Nanobody substitutions against Peptidase S16

Target, Peptidase S16 from Alphaproteobacteria: MTTSPVVAADTLSPTIPVFPLSGALLLPRGELPLHIFEQRYRDMVRDSASAHGLIGMIQPTEPEWTSERPDLYRIGCVGRVSGLRETDDGRYYLTLIGLCRYSVVEELPMAHGYREVVANYEHFLSDLDPPPPSGANREELLAALRNYLDARELETDWTQIGGVDEETLINALAMMCPFDPREKQALLEAPSLAERSEALIALFKMGGMIASGDGPSLLQ

Starting nanobody, numbered sequentially along the chain: EVQLVESGGGVVQPGRSLRLSCAASGFTFSEYSMHWVRQAPGKGLEWIGNIWQLDIARYNPSLKSLVTISRDDSTNTLYLQMNSLRAEDTAIYYCARELGNLGFFSGPLDYWGKGTLVTVSS

Predicted complex (target, then binder):
């Protein structure tokens, strides 16, 4: 019996609209809530929802305010529009459900006021399936997280965190923590869950040092 | 649309505990940072704390030992547990949603509940 990844690949459009947003990260099976109020992105949501239902998250290489059309990083993550709700004044609330990372092959000429790319999913197709246990050092990750949270005067229920599955834990931390855009990009591009965990550990250790009065992320 | 409804307020004796609830609807509750804020009679707003995904929470240092914020994403409900209540804890207690796409990105509180009154009185 041959199990084909084509079922999931059949849902992946080779061209997708992109939503460039610095510091925003989407990972496979992650959930990213969005509030869409700018006209061009309301058009993007409407067009996508009536077509394939896909939006590619990607970071610009410079902050959005520095240019009308900043260059994009080469790797992003495509999400499926879920829970779409339009307000009375035409804004949208939605959640993107992460499907698969992609590399940008080329950017298409602008036809609709928002950017579109040709996406290559080939190197990331394993994202479509939950990964096997990675061998990541969960104890080291949680210890680093504890120091990071303590340094920021944050608390959590450590017994509940102990019950979160490995992918959900690692990817939720990557998405929610306020790492710099370059650090977010490195987490996105990690070749495995274990390597993403190691990157998180390093970032948490650096952030823990910030509480001792050192560190650039608190000095913004 | 977005709705936040607080409940569980009322008159309570000093030294007792009380748990407030905030029922959320109209948005993906699990993906938002949620806050508790209170306003004592004749005073300004006082931030109590907030909670993100994975139950990561931050508290006003002056209230840290007296309160615990929790969330139940399966029922879209935010909770405030208050212990050893004092007369100065008499206030209207509000829940509020932080505008933003990610947990640690700071944004304004864009939706508020109507509040629930807690009166600590002998």
């Amino acid at each position: 019996m041959t199990t084909s990844p084509v079922v999931a690949a059949d849902t992946l459009s080779p061209t997708i609209p992109v939503f460039p947003l610095s510091g925003a990260l989407l990972l496979p099976r992650g959930e990213l809530p969005l509030h869409i109020f700018e006209q061009r992105y309301r058009d993007m949501v409407r067009d996508s929802a009536s077509a394939h239902g896909l939006i590619g998250m990607i970071q610009p290489t410079e902050p959005e305010w520095t240019s009308e059309r900043p260059d994009l990083y080469r790797i992003g993550c495509v999400g499926r529009v879920s829970g779409l709700r339009e307000t009375d004044d035409g804004r949208y609330y939605l959640t993107l459900i992460g499907l698969c990372r992609y590399s940008v092959v080329e950017e298409l000429p602008m036809a609709h006021g928002y950017r579109e790319v040709v996406a290559n999913y080939e190197h990331f197709l394993s994202d479509l399936d939950p990964p096997p246990p990675s061998g990541a050092n969960r104890e080291e990750l949680l210890a680093a997280l504890r120091n990071y949270l303590d340094a920021r005067e944050l608390e959590t229920d450590w017994t509940q965190i102990g019950g979160v599955d490995e992918e959900t834990l690692i990817n939720a931390l990557a998405m929610m923590c306020p790492f710099d855009p370059r650090e977010k990009q490195a987490l996105l591009e990690a070749p495995s869950l274990a390597e993403r965990s190691e990157a998180l550990i390093a970032l948490f250790k650096m952030g823990g040092m910030i509480a001792s009065g050192d560190g650039p992320s608190l000095l913004q | 649309e977005v709705q936040l409804v607080e409940s569980g307020g009322g008159v309570v004796q000093p030294g007792r505990s009380l748990r407030l609830s905030c029922a959320a609807s109209g948005f993906t509750f699990s993906e938002y940072s949620m806050h508790w804020v209170r306003q004592a009679p004749g005073k300004g707003l006082e931030w109590i704390g907030n909670i993100w995904q994975l139950d990561i929470a931050r508290y006003n240092p002056s209230l840290k030992s007296l309160v615990t914020i929790s969330r139940d994403d399966s029922t879209n409900t935010l909770y405030l547990q208050m212990n050893s209540l004092r007369a100065e804890d008499t206030a209207i207690y509000y829940c509020a949603r932080e505008l933003g796409n990610l947990g640690f990105f700071s944004g304004p509180l864009d939706y508020w509940g109507k509040g629930t009154l807690v009166t600590v009185s002998s």

Every statement about binding rests on a predicted interface, so structures and outcomes alike were computed, not measured.

1. The first mutant combined Q to F at position 53 with I to N at position 56, both in CDR2. Q53 had touched target M176, and I56 had rested against target L149, L154 and M176. These substitutions were predicted to strongly disfavor binding, and the starting design remained the parent. No reliable pose emerged. A polar amide probably suited that nonpolar patch poorly, although this mutant could not separate the two changes.

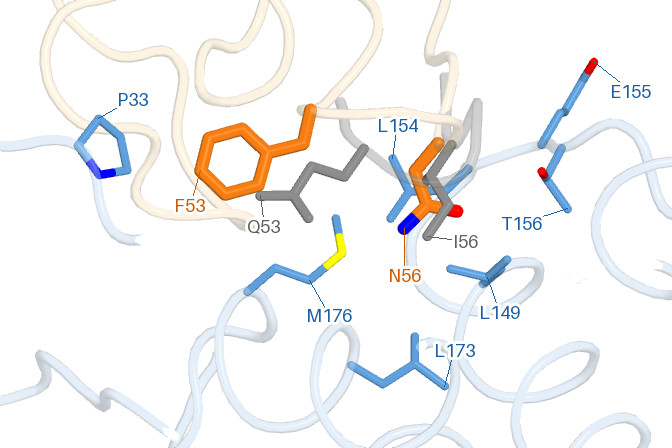
Q to F at position 53 and I to N at position 56, overlaid on the parent's pose near target L149, L154 and M176, with old side chains gray, new ones orange and target residues blue. Each close-up shows one of several predicted models, with close polar atoms joined by dashes; only those that persist from model to model count as bonds in the text.

2. D to S at position 55 changed a CDR2 residue that made a backbone hydrogen bond to target T156 and lay near target D157. Its effect was to boost predicted binding greatly, and this mutant became the parent. S55 kept the backbone bond and added a hydrogen bond to target Q160, while binder L99 gained contact with target Y93. Serine likely relieved repulsion between two carboxylates while still offering a polar group.

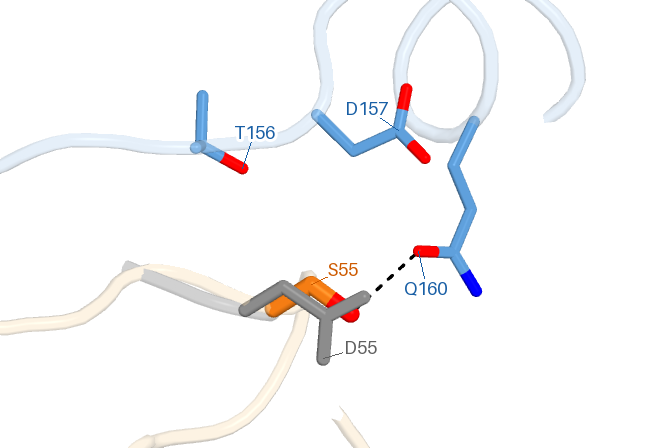
D to S at position 55, beside target T156, D157 and Q160.

3. In CDR3, L to Q at position 99 accompanied G to M at position 100. L99 had contacted target H35 and Y93, while G100 had only grazed target P33. Modelling suggested essentially unchanged binding, so the parent was kept. Q99 hydrogen-bonded to H35 and M100 leaned on P33, but binder F104 lost its backbone hydrogen bond with target M176. The gains and losses may have cancelled.

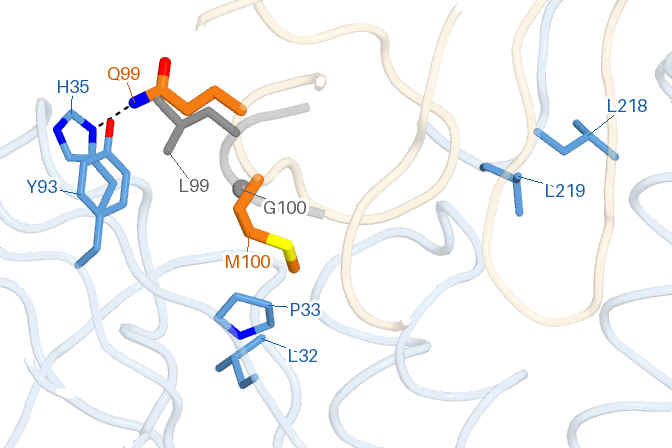
L to Q at position 99 and G to M at position 100, with target P33, H35 and Y93.

4. R to S at position 97 and F to S at position 105 shortened two CDR3 side chains. R97 had brushed target Y93, and F105 had lain against target P178 and G215. The pair favored binding in the prediction, and both were carried forward. Neither serine held a steady target contact. Elsewhere, binder L54 gained target A172 and binder F104 lost target L149. These contacts did not clearly explain the improvement, and neither substitution was tested alone.

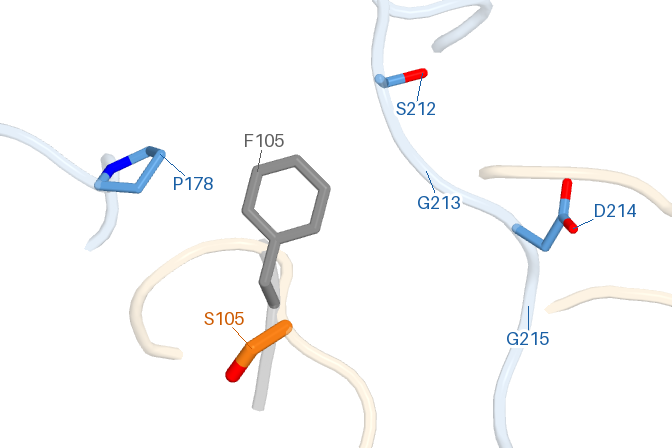
F to S at position 105, near target P178 and G215.

5. I to E at position 56 was paired with S to G at position 106 in CDR3. I56 had sat among target L149, L154 and M176, and S106 had touched target P216. Together they sharply reduced predicted binding, and neither was kept. The mutant could not be placed with confidence. A carboxylate would plausibly be costly on this hydrophobic patch, though the glycine may also have contributed.

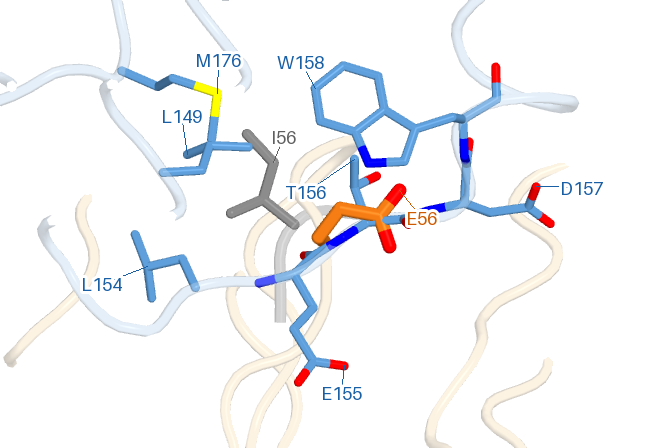
I to E at position 56, overlaid on the parent's pose near target L149, L154 and M176.

6. I to N at position 56 was then made alone, again replacing the side chain that met target L149, L154 and M176. The calculation pointed to much poorer binding, and the parent stood. There was no dependable pose, but this time the loss belonged to one substitution. Asparagine is not far from isoleucine in size, so its polarity and different shape were the likely problems.

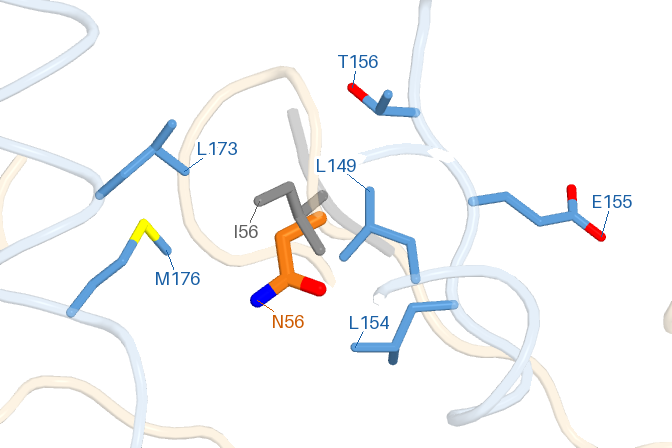
I to N at position 56, superimposed on the parent's pose beside target L149, L154 and M176.

7. L to P at position 99 replaced a CDR3 leucine that contacted target Y93. The substitution had a roughly neutral influence on predicted binding and was not adopted. Proline still touched Y93, while binder N101 gained contact with target M176 and binder W52 lost it. The loop apparently tolerated a more constrained backbone here without profiting from it.

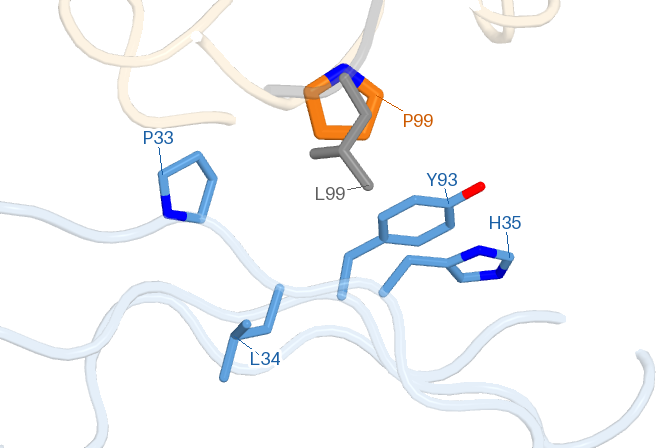
L to P at position 99, with target P33, L34, H35 and Y93.

8. L to F at position 102 enlarged a CDR3 side chain that rested on target L32. This left modelled binding about as it was, and the parent was retained. F102 reached target L32, P33, M175 and M176, while binder L54 lost target A172. The ring's wider reach may have been offset by looser packing in CDR2, a reminder that touching more residues need not help.

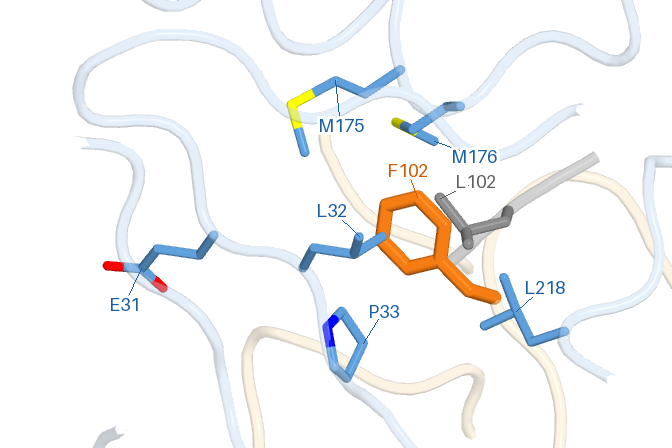
L to F at position 102, among target L32, P33, M175 and M176.

9. L to S at position 54 altered a CDR2 residue nestled among target I161, V164, L169, A172 and L173, with a backbone hydrogen bond to target T156. The prediction indicated far weaker binding, so leucine stayed. No trustworthy pose was obtained. Serine was probably too small and too polar to fill this hydrophobic pocket.

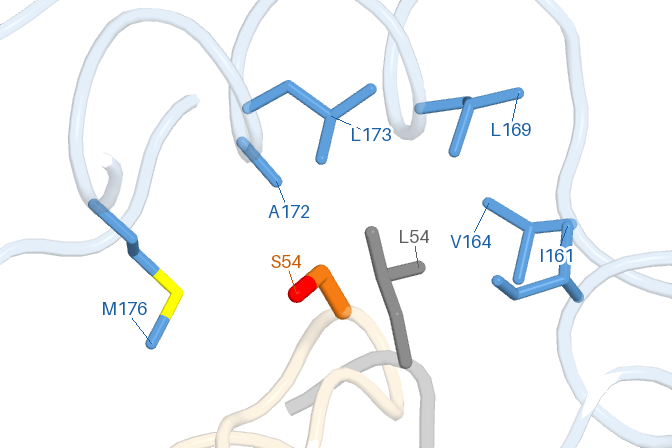
L to S at position 54, with target I161, V164, L169, A172 and L173.

10. Q to V at position 53 in CDR2 came with G to D at position 103 in CDR3. Q53 had contacted target M176, and G103 had skimmed target M176, C177 and P178. The combination was computed to disfavor binding and was dropped. V53 still met M176 and D103 touched P178, but binder L54 lost target L169 and A172. A charge beside nonpolar residues or poorer seating of L54 could have been responsible, and neither substitution was isolated.

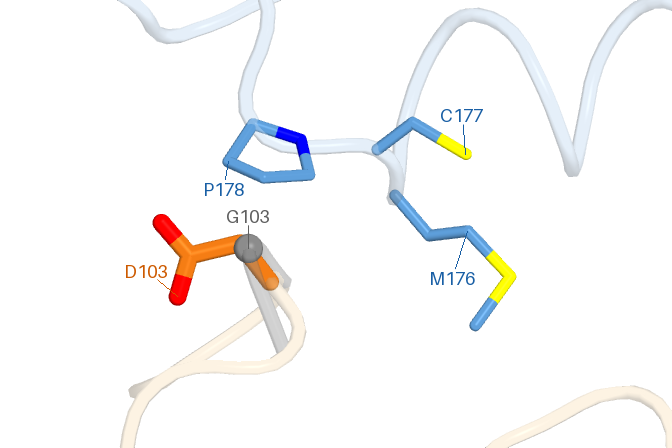
G to D at position 103, next to target M176, C177 and P178.

11. Within CDR2, L to Q at position 54 was combined with Y to S at position 59. L54 had occupied the pocket lined by target I161, V164, L169, A172 and L173, and Y59 had lain against target E155. The pair cut predicted binding severely, leaving the parent in place. No convincing pose resulted. As in mutant 9, a polar residue at position 54 was a likely cause, although losing the tyrosine may have added to it.

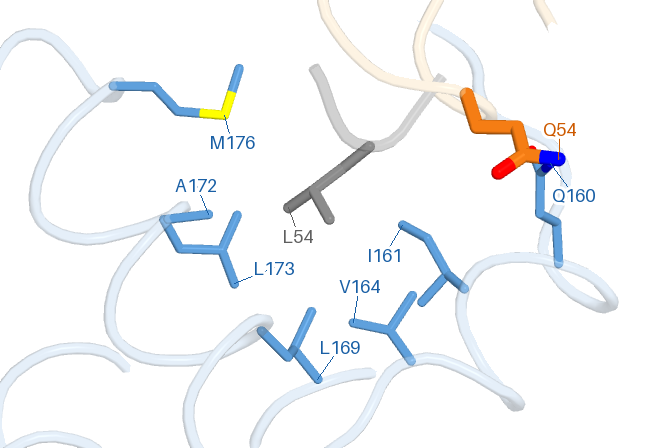
L to Q at position 54, overlaid on the parent's pose near target I161, V164, L169 and L173.

12. S to I at position 106 changed a CDR3 residue that touched target P216. Modelling suggested much the same binding, and the parent was unchanged. I106 made no lasting target contact, so its added hydrophobic surface apparently found no partner, and the P216 contact seemed dispensable.

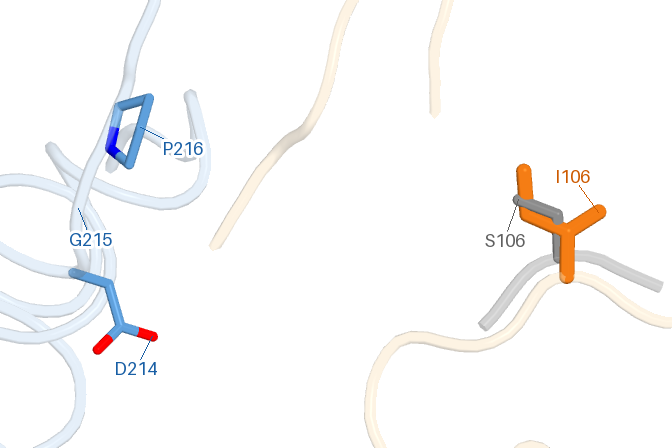
S to I at position 106, near target D214, G215 and P216.

13. E to V at position 31 in CDR1 was joined by I to Q at position 56. Binder E31 had contacted target P33, T95 and the like-charged target E31, and had hydrogen-bonded to T95. I56 had covered target L149, L154 and M176. These substitutions heavily disfavored binding in the model, and the mutant was set aside. Its pose was uncertain. Given mutant 6, the polar residue at position 56 was the stronger suspect.

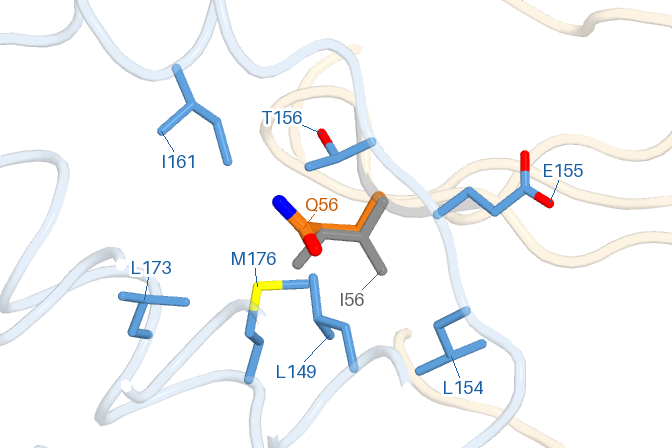
I to Q at position 56, placed on the parent's pose beside target L149, L154 and M176.

14. E to V at position 31 was next paired with S to I at position 106. Binder E31 had lain against target E31, P33 and T95, and S106 against target P216. Their effect was to raise predicted binding, and this mutant became the parent. V31 kept contact with target E31 and P33, while I106 had no steady partner. Binder T28 gained a hydrogen bond to target T95, and binder L99 reached target L34. Because the position 106 substitution alone had been neutral, the valine probably supplied the gain by removing repulsion between the glutamates.

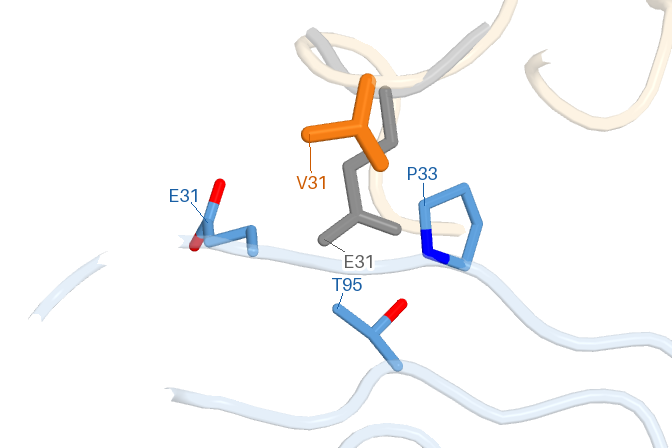
E to V at binder position 31, facing target E31, P33 and T95.

15. I to L at position 56 was made together with I to S at position 106. I56 had contacted target L149, L154 and M176, whereas I106 had held no stable contact. The computation suggested far poorer binding, and neither substitution was kept. L56 retained L149 and M176 but traded L154 for target T156, and S106 found no steady partner. Binder G103 lost its backbone hydrogen bond with target M176. Since serine and isoleucine had been interchangeable at position 106 in mutant 12, the likely cause was leucine's different branching at position 56.

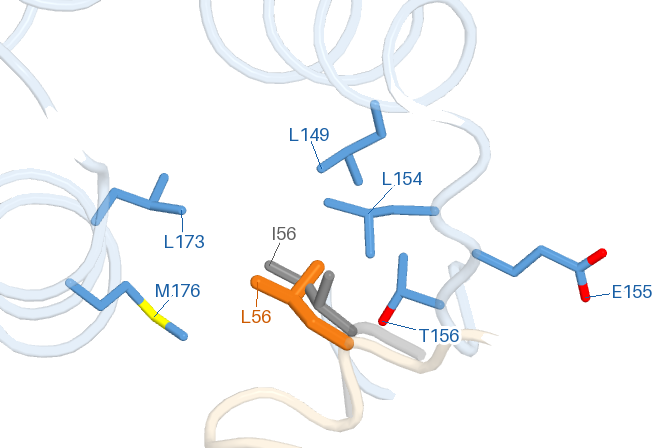
I to L at position 56, with target L149, L154, T156 and M176.

The best design was mutant 14, predicted to bind far better than the start. It carried E to V at position 31, D to S at position 55, R to S at position 97, F to S at position 105 and S to I at position 106.

Final sequence: EVQLVESGGGVVQPGRSLRLSCAASGFTFSVYSMHWVRQAPGKGLEWIGNIWQLSIARYNPSLKSLVTISRDDSTNTLYLQMNSLRAEDTAIYYCASELGNLGFSIGPLDYWGKGTLVTVSS

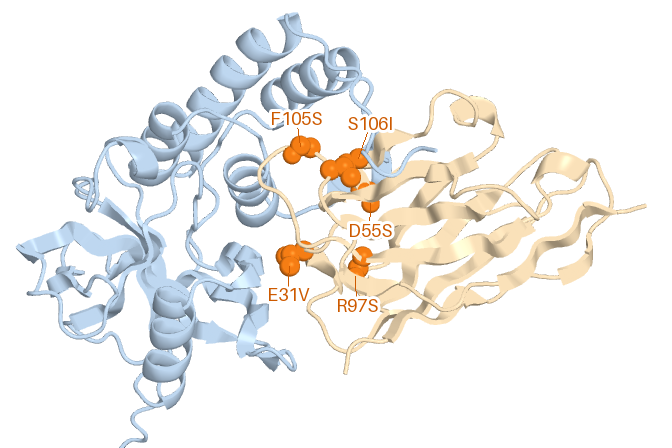
The whole final complex, with the target pale blue, the binder pale orange and side chains that differ from the start as orange spheres.

Overall, the predictions favored an interface carried by hydrophobic CDR2 side chains. Binder L54 filled the largely helical pocket of target I161, V164, L169, A172 and L173, and binder I56 fitted against target L149, L154 and M176. Binder W52 and F104 also covered L154 and M176, and binder A57 paired its backbone with target E155, though none of those three was varied. Near the target's acidic residues, uncharged side chains were preferred: a small polar serine at position 55 and, probably, valine at position 31. In CDR3, serines at positions 97 and 105 were favored as a pair, while positions 99, 100, 102 and 106 accepted changes without clear benefit.

The predictions argued against polar residues at positions 54 and 56, against acids facing target D157 or E31, and against combining valine at position 53 with aspartate at position 103. At position 56 even leucine appeared unsuitable, so they favored keeping the beta-branched shape of isoleucine as well as its hydrophobicity.